# Mutating a minibinder against a MarR family regulator

The target is a MarR family transcriptional regulator from Burkholderiaceae.

Target sequence: MRGVGQLYDQALAPAGINAAQYNLLKTVEKLGAPTQSELAADIVMNLSALGHTLKPLIRDGWVLLDKDPADGRRRLITLSPNGRAKLKEAQRLWKPTQRRFERVLGANPTKELLALLDHLASQDFNEAFADRS

Starting binder sequence: MRSRYERGMERLIRLFERFMKKLGIDVDELEPLLQFILAGFEGASPERARIVRIAADRLRERRAR

Structure prediction before any mutation:
Amino acid sequence: MRGVGQLYDQALAPAGINAAQYNLLKTVEKLGAPTQSELAADIVMNLSALGHTLKPLIRDGWVLLDKDPADGRRRLITLSPNGRAKLKEAQRLWKPTQRRFERVLGANPTKELLALLDHLASQDFNEAFADRS
Amino acid sequence: MRSRYERGMERLIRLFERFMKKLGIDVDELEPLLQFILAGFEGASPERARIVRIAADRLRERRAR
Repeated sequence: MRGVGQLYDQALAPAGINAAQYNLLKTVEKLGAPTQSELAADIVMNLSALGHTLKPLIRDGWVLLDKDPADGRRRLITLSPNGRAKLKEAQRLWKPTQRRFERVLGANPTKELLALLDHLASQDFNEAFADRS
Repeated sequence: MRSRYERGMERLIRLFERFMKKLGIDVDELEPLLQFILAGFEGASPERARIVRIAADRLRERRAR
């Protein structure tokens, strides 16, 4: 099995976006109308890389850059109606890839994976304290 | 003796070993596959991503001995 990027690219190809673009659209929807700095921080991407990823999305009309009405020196990033539609299309294409993966691994092992990850995440505070012992 | 975290981490590593055997891949292919699959759930989860990386690194260390 070749790298995960091939699976992602294959699943998203009909929507015409790559994994980075999909993640960016998802994060803009989650945050509502973030600034570039807020988006870069949430997605853990430097501003230059974010700008390069945003440029084709703005060009294609999926992402809008507007002045912040409360502060005209700031720019807010939003999804256009076409951008929201694109995101929904990409989400729909992703679901079958998830189901295919569950079939290969088995439904119970996949549920066990998610449960273990969430259990370990919930122990983060206690683990930090226990590690000092 | 072992924390709940360490017992959970050990169970996670054993689950990774089962996935590698079933898929016929090693940890260098498994980890990025899991990271991308998990990123598809409701946005980024830095905690899940970090835990997957820790488990993968521990598995790499075992194979390097």

All structures and binding outcomes here are computed predictions, untested by experiment.

## Trial 1: Phe36 to Leu, Glu42 to Arg, Arg50 to Asn

In the binder, Phe36 of helix 2 rests against target Tyr8, loop residue Glu42 grazes target Lys26, and Arg50 of helix 3 forms a salt bridge with target Asp124. How does the variant bind compared with its parent, the starting design?

Prediction: About equally well, so the parent stays. Leu36 meets target Ala19 and Trp94, while Arg42 and Asn50 make no lasting contact. The salt bridge appears dispensable, unless another mutation offsets its loss.

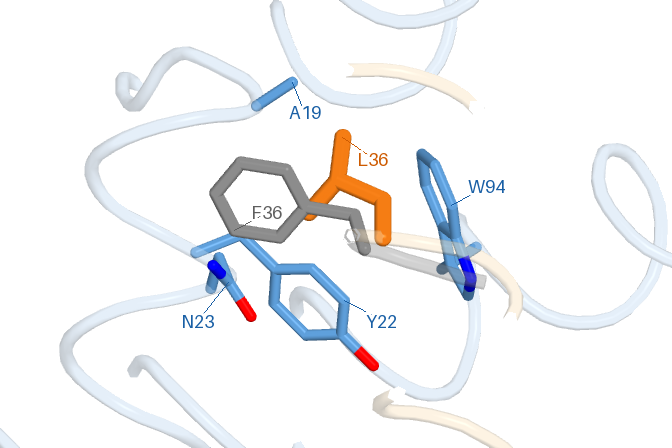
Phe36 to Leu near target Ala19 and Trp94, with the old binder overlaid on the new pose, the old side chain gray, the new orange and target residues blue. In every panel, a dashed line is a polar contact in that particular model; the description keeps to bonds found in a majority of the models.

## Trial 2: Leu12 to Glu, Phe19 to Ile, Ile37 to Leu

On binder helix 1, Leu12 nestles among target Leu116, Leu117 and Leu120, and Phe19 covers target Leu105, Pro109 and Leu113. On helix 2, Ile37 touches target Phe101. Are these mutations likely to make the binder stickier?

Prediction: No, likely far less sticky, and the parent stays. No reliable bound arrangement emerges. A plausible cause is the cost of burying charged Glu12 among leucines, though the other mutations may contribute.

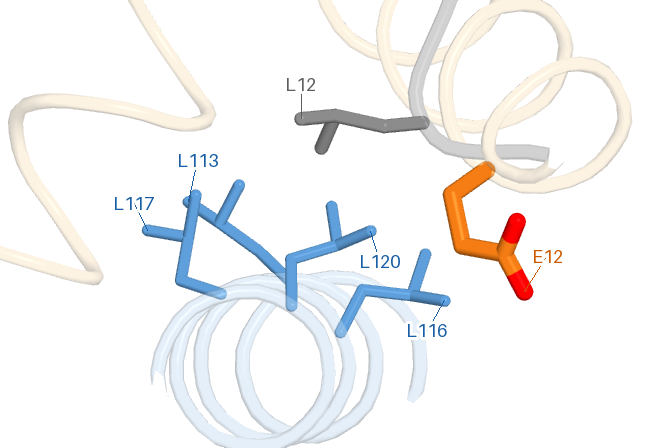
Leu12 to Glu, overlaid on the parent's pose beside target Leu113, Leu116, Leu117 and Leu120.

## Trial 3: Met9 to Ile, Glu29 to Met, Arg48 to His

Binder Met9 (helix 1) brushes target Leu120, and Glu29 (helix 2) brushes target Arg2 and Gly3. Arg48 (helix 3) lies against target Leu117 and forms a salt bridge with Asp118. Could these mutations weaken the interaction?

Prediction: Yes, they likely weaken it, so the parent is kept. Ile9 settles against target Leu120 and Met29 has no steady partner. His48 keeps target Leu117 but offers Asp118 only a hydrogen bond. Losing that charge pair may explain the decline, along with binder Glu47 now lying near target Asp124.

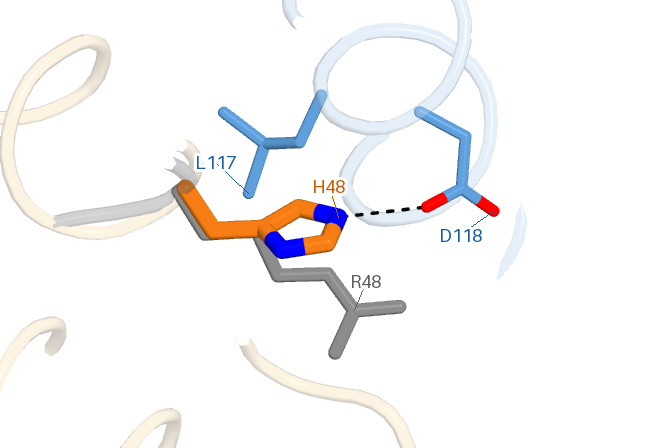
Arg48 to His beside target Leu117 and Asp118, with the old binder overlaid on the new pose.

## Trial 4: Ala39 to Ile

Ala39, on binder helix 2, makes a backbone hydrogen bond to target Lys26. If we swap in isoleucine, does the binder hold on any differently?

Prediction: Yes, it is expected to hold on better, and this variant becomes the parent. Ile39 reaches target Tyr22, Asn23 and Trp94, and binder Ile37 gains a backbone hydrogen bond to target Gln98. The larger nonpolar side chain probably fills a partly aromatic patch that alanine cannot reach.

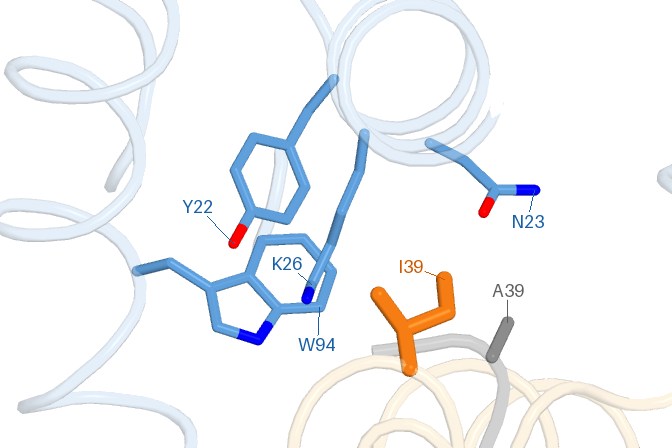
Ala39 to Ile among target Tyr22, Asn23, Lys26 and Trp94.

## Trial 5: Phe41 to Gln

Binder loop residue Phe41 lies against target Glu102, Thr110 and Leu114. Claim: the variant and the parent bind about equally. True or false?

Prediction: False; the variant is modelled to bind worse and is set aside. Gln41 retains only target Leu114, suggesting that in this parent the broad ring supplies packing that a polar amide cannot replace.

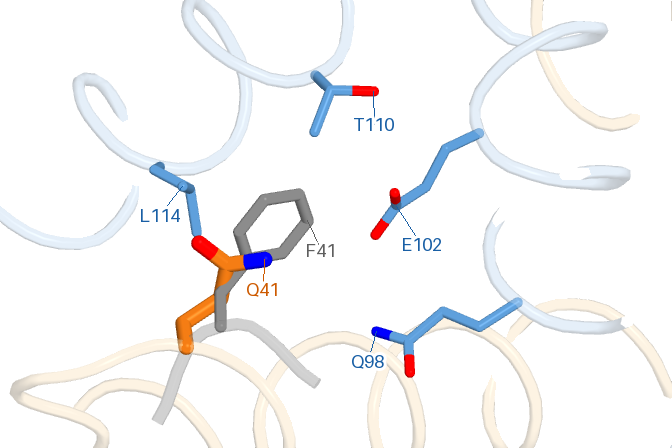
Phe41 to Gln near target Glu102, Thr110 and Leu114.

## Trial 6: Leu12 to Ile, Leu15 to Tyr, Ile37 to Leu

Binder Leu12 contacts target Leu116, Leu117 and Leu120, while Leu15, a turn along, meets target Pro109, Glu112 and Leu113. Binder Ile37 engages target Gln98 and Phe101. How does this variant's binding compare with the parent's?

Prediction: It is expected to be far weaker, so the parent stays. All three positions keep their partners, and Tyr15 even adds a hydrogen bond to target Glu112. Elsewhere, binder Arg11 loses its salt bridge to Glu112, and binder Leu38 leaves target Leu117. The new shapes may disturb the fit, but the contacts hardly explain so large a drop.

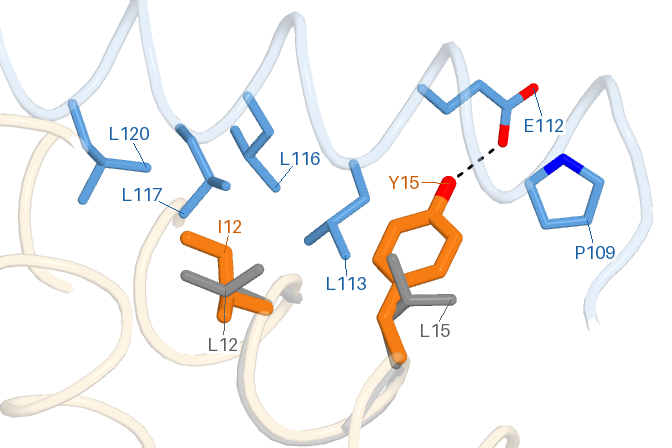
Leu15 to Tyr and Leu12 to Ile along target Glu112, Leu113, Leu116 and Leu120.

## Trial 7: Glu42 to Tyr

Glu42, in a binder loop, only skims target Lys26. Is tyrosine likely to make the binder stickier?

Prediction: No, likely less sticky, and the mutation is dropped. Tyr42 finds target Leu114, but binder Phe36 loses target Val4 and Gly5, and binder Ile37 loses target Phe101. The added contact seems to come at the expense of helix 2 packing.

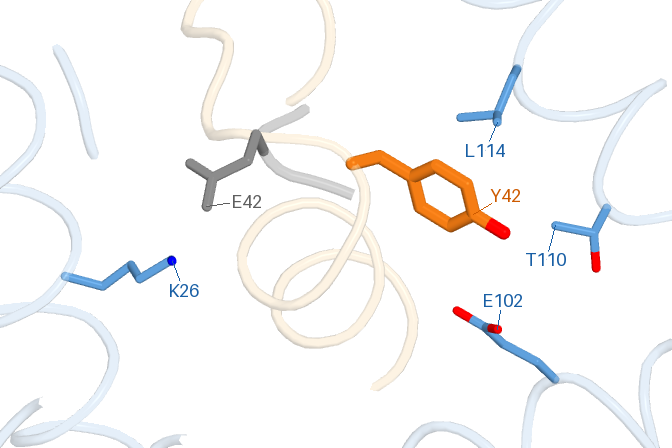
Glu42 to Tyr with target Lys26, Glu102, Thr110 and Leu114.

## Trial 8: Ile39 to His

Binder Ile39 sits against target Tyr22, Asn23 and Trp94. Could histidine weaken the interaction?

Prediction: Yes, it likely does, so isoleucine stays. His39 keeps target Asn23 and Trp94 but loses Tyr22, and binder Phe36 and Pro46 also shed contacts. A flat, polar ring probably suits this patch less well than a branched hydrocarbon.

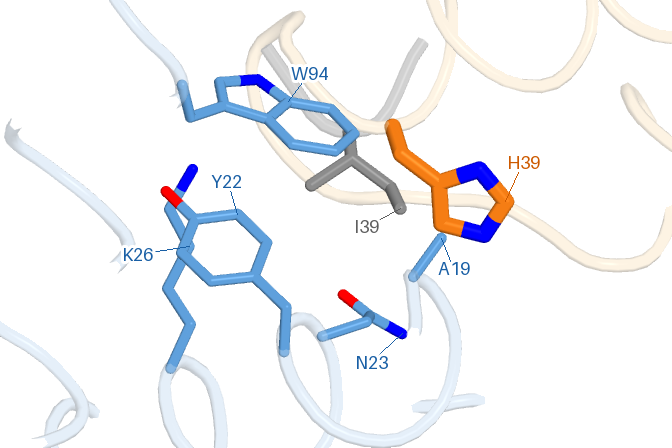
Ile39 to His beside target Tyr22, Asn23 and Trp94.

## Trial 9: Gly8 to Thr, Phe36 to Asp, Ile37 to Phe

Gly8, on binder helix 1, scarcely reaches target Leu116 and Leu120. On helix 2, Phe36 covers target Val4, Gly5, Tyr8 and Ala19, while Ile37 touches target Phe101 and makes a backbone hydrogen bond to Gln98. With these swaps, does the binder hold on any differently?

Prediction: Yes, its computed hold is far better, and all three mutations enter the parent. Phe37 keeps the hydrogen bond and lodges among target Tyr8, Gln98, Phe101, Glu102, Leu105, Thr110 and Leu113. Thr8 meets target His119 and Leu120. Asp36 retains target Tyr8 but sits near the like-charged Asp9. Filling the largely nonpolar pocket with Phe37 is the likeliest explanation, although no variant isolates it.

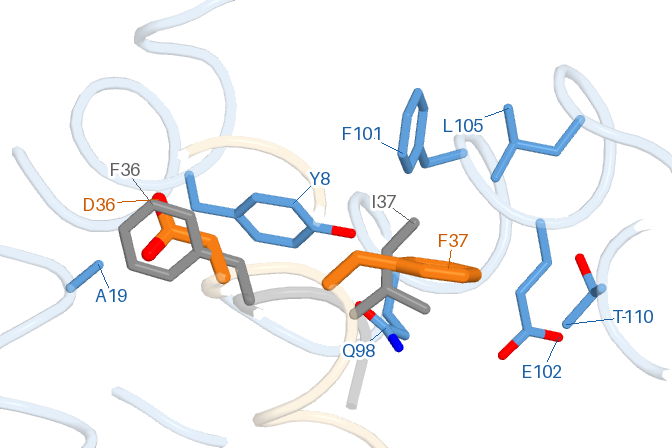
Ile37 to Phe and Phe36 to Asp with target Tyr8, Gln98, Phe101 and Leu105.

## Trial 10: Phe41 to Gln

In the new parent, binder Phe41 still contacts target Glu102, Thr110 and Leu114. Claim: the variant and this parent bind about equally. True or false?

Prediction: True, about equally, and the parent is retained. Gln41 touches target Leu114 and now hydrogen bonds to Glu102. That bond, or binder Phe37 also covering target Glu102 and Thr110, may explain why a previously costly mutation is tolerated. A mutation's effect can depend on its neighbors.

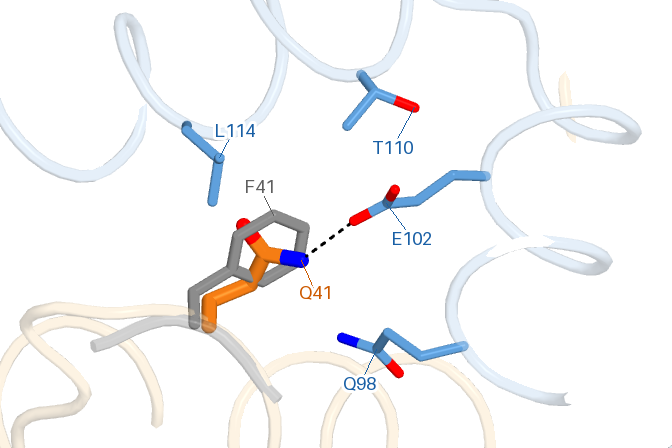
Phe41 to Gln with target Gln98, Glu102, Thr110 and Leu114.

## Trial 11: Arg4 to Glu, Ile25 to Thr, Ile51 to Val

Binder Arg4 (helix 1) touches target Gln123, Ile25 (loop) touches target Val4, and Ile51 (helix 3) touches target Leu117 and Leu120. How does the variant bind relative to the parent?

Prediction: Much the same, so nothing is carried forward. Glu4 adds a hydrogen bond to target His119, Thr25 only grazes target Val4, and Val51 keeps both target leucines while adding Ala121. Small gains and losses may cancel.

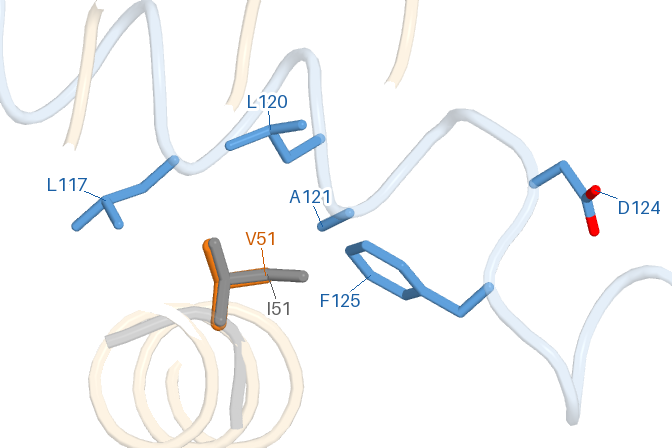
Ile51 to Val near target Leu117, Leu120 and Ala121.

## Trial 12: Gly40 to Arg, Phe41 to Lys, Val52 to Ile

Gly40, ending binder helix 2, lightly touches target Trp94 and Gln98. Binder Phe41 covers target Glu102, Thr110 and Leu114, and Val52 (helix 3) meets target Leu117. Are these mutations likely to make the binder stickier?

Prediction: No, likely far less sticky; the parent stays. Arg40 meets target Gln98, Lys41 keeps only target Thr110, and Ile52 remains on target Leu117. Binder Leu33 loses target Val4 and Leu7, and binder Asp36 loses target Tyr8. Adjacent long, positive side chains may unseat helix 2.

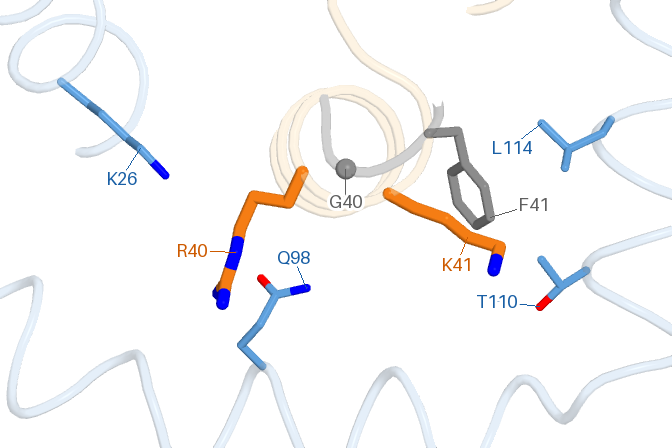
Phe41 to Lys and Gly40 to Arg near target Gln98, Thr110 and Leu114, with the old binder overlaid on the new pose.

## Trial 13: Phe19 to Ile, Ile25 to Phe, Ile39 to Asp

Binder Phe19 covers target Leu105, Pro109 and Leu113, and binder Ile25 meets target Val4. Binder Ile39 contacts target Tyr22, Asn23 and Trp94, with a backbone hydrogen bond to Lys26. Could these mutations weaken the interaction?

Prediction: Yes, likely by a large margin, so none is kept. Phe25 still touches target Val4, but Ile19 retains only target Leu105, and Asp39 scarcely reaches target Asn23. Stripping packing from two separate patches probably accounts for the loss.

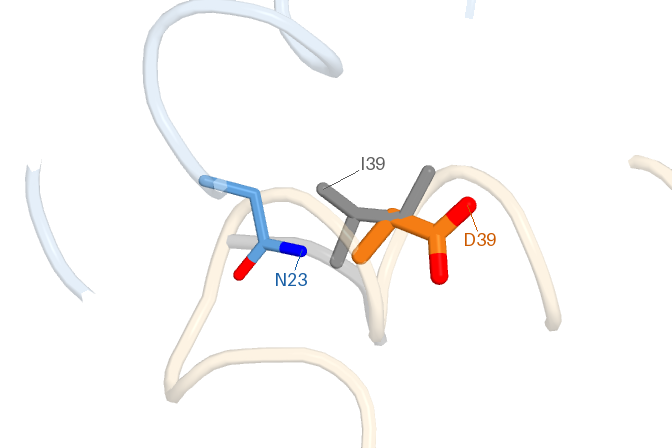
Ile39 to Asp near target Asn23, with the old binder overlaid on the new pose.

## Trial 14: Tyr5 to Ala, Phe16 to Met, Leu34 to Ile

Tyr5, on binder helix 1, lies across target Leu120, Gln123 and Asp124. Binder Phe16 (helix 1) and Leu34 (helix 2) just brush target Leu113. If we swap in this variant, does the hold change?

Prediction: Not really; the modelled hold is similar, and the parent stays. Ala5 makes only glancing contacts, Met16 has no steady partner, and Ile34 settles against target Leu113. The Tyr5 ring seems nonessential, though new packing elsewhere may compensate.

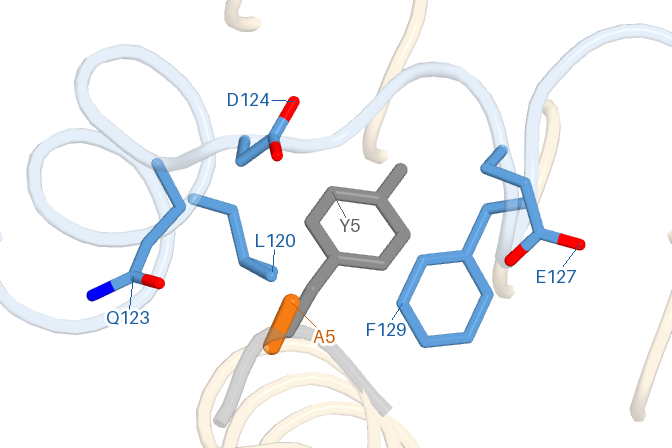
Tyr5 to Ala beside target Leu120, Gln123 and Asp124.

## Trial 15: Tyr5 to Val, Thr8 to Tyr, Ile25 to Phe

Binder Tyr5 contacts target Leu120, Gln123 and Asp124, binder Thr8 meets target His119 and Leu120, and binder Ile25 touches target Val4. Claim: variant and parent bind about equally. True or false?

Prediction: False; the variant is expected to bind far worse and is discarded. It cannot be placed reliably on the target, so the cause is uncertain. Since position 5 tolerates alanine, crowding by the new rings at binder positions 8 or 25 is a reasonable guess.

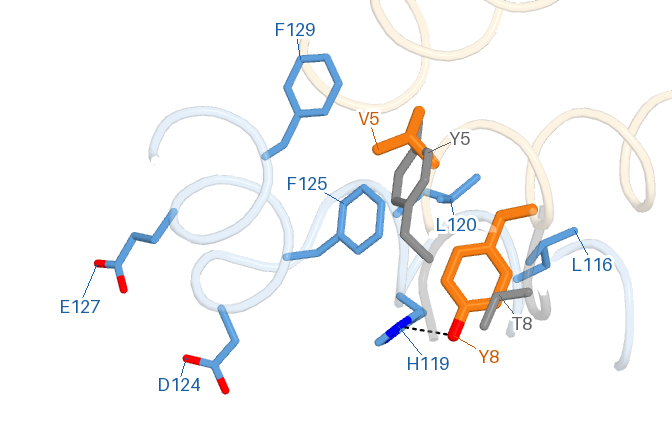
Thr8 to Tyr and Tyr5 to Val with target His119, Leu120 and Asp124.

## Trial 16: Arg4 to Pro, Ile39 to Pro, Pro46 to Ala

Binder Arg4 touches target Gln123, binder Ile39 engages target Tyr22, Asn23, Lys26 and Trp94, and Pro46 (helix 3) rests on target Asp42. How does this variant bind compared with the parent?

Prediction: Far more weakly, so the parent stands. Pro4 only grazes target Gln123, Pro39 and Ala46 make no lasting contacts, and binder Phe37 loses target Tyr8. Proline lacks the backbone hydrogen that helices rely on, so Pro39 may distort helix 2 as well as forfeiting its packing.

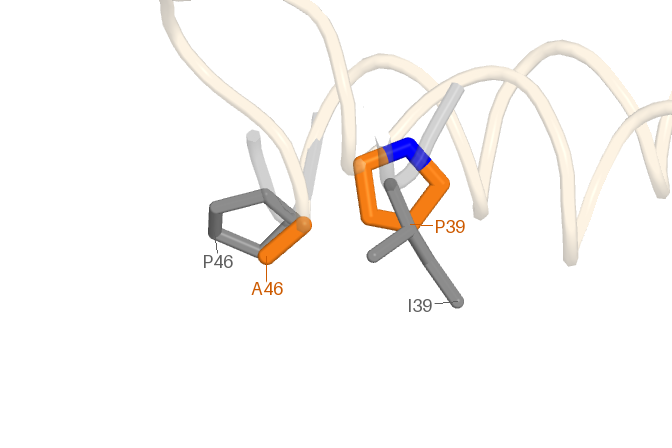
Ile39 to Pro and Pro46 to Ala, with the old binder overlaid on the new pose and no target residue close enough to draw.

## What this target wants from a binder

The best design comes from trial 9 and carries Gly8 to Thr, Phe36 to Asp, Ile37 to Phe and Ala39 to Ile. It is predicted to bind far better than the start, with a confidently modelled interface.

Final binder sequence: MRSRYERTMERLIRLFERFMKKLGIDVDELEPLLQDFLIGFEGASPERARIVRIAADRLRERRAR

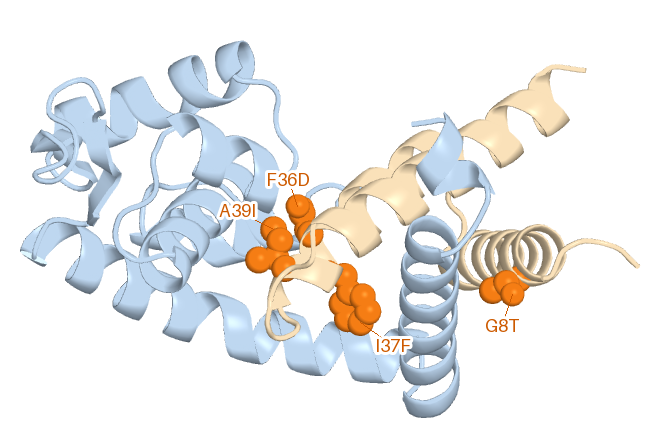
The final complex, with the target pale blue, the binder pale orange and side chains that differ from the start as orange spheres.

The predictions favor well-fitted nonpolar packing. The clearest case is isoleucine at binder position 39, against target Tyr22, Asn23 and Trp94, where it beats both alanine and histidine. They also favor phenylalanine at 37, in the pocket around target Phe101, and a compact threonine at 8, though these gains are only seen together with Asp36.

Binder Leu12, Leu15 and Phe19 cover the target's leucine-rich stretch from Leu105 to Leu120 and seem best preserved, as does binder Arg48 opposite target Asp118. Phenylalanine is the safer choice at 41, while positions 5, 36, 50 and 51 appear more forgiving.

On the evidence of combined mutations, the predictions disfavor charge at binder positions 12 and 39, paired positive residues at 40 and 41, large rings at 8 or 25, leucine at 37 and proline at 39. They give little reason to pursue an extra contact that loosens the packing of helix 2.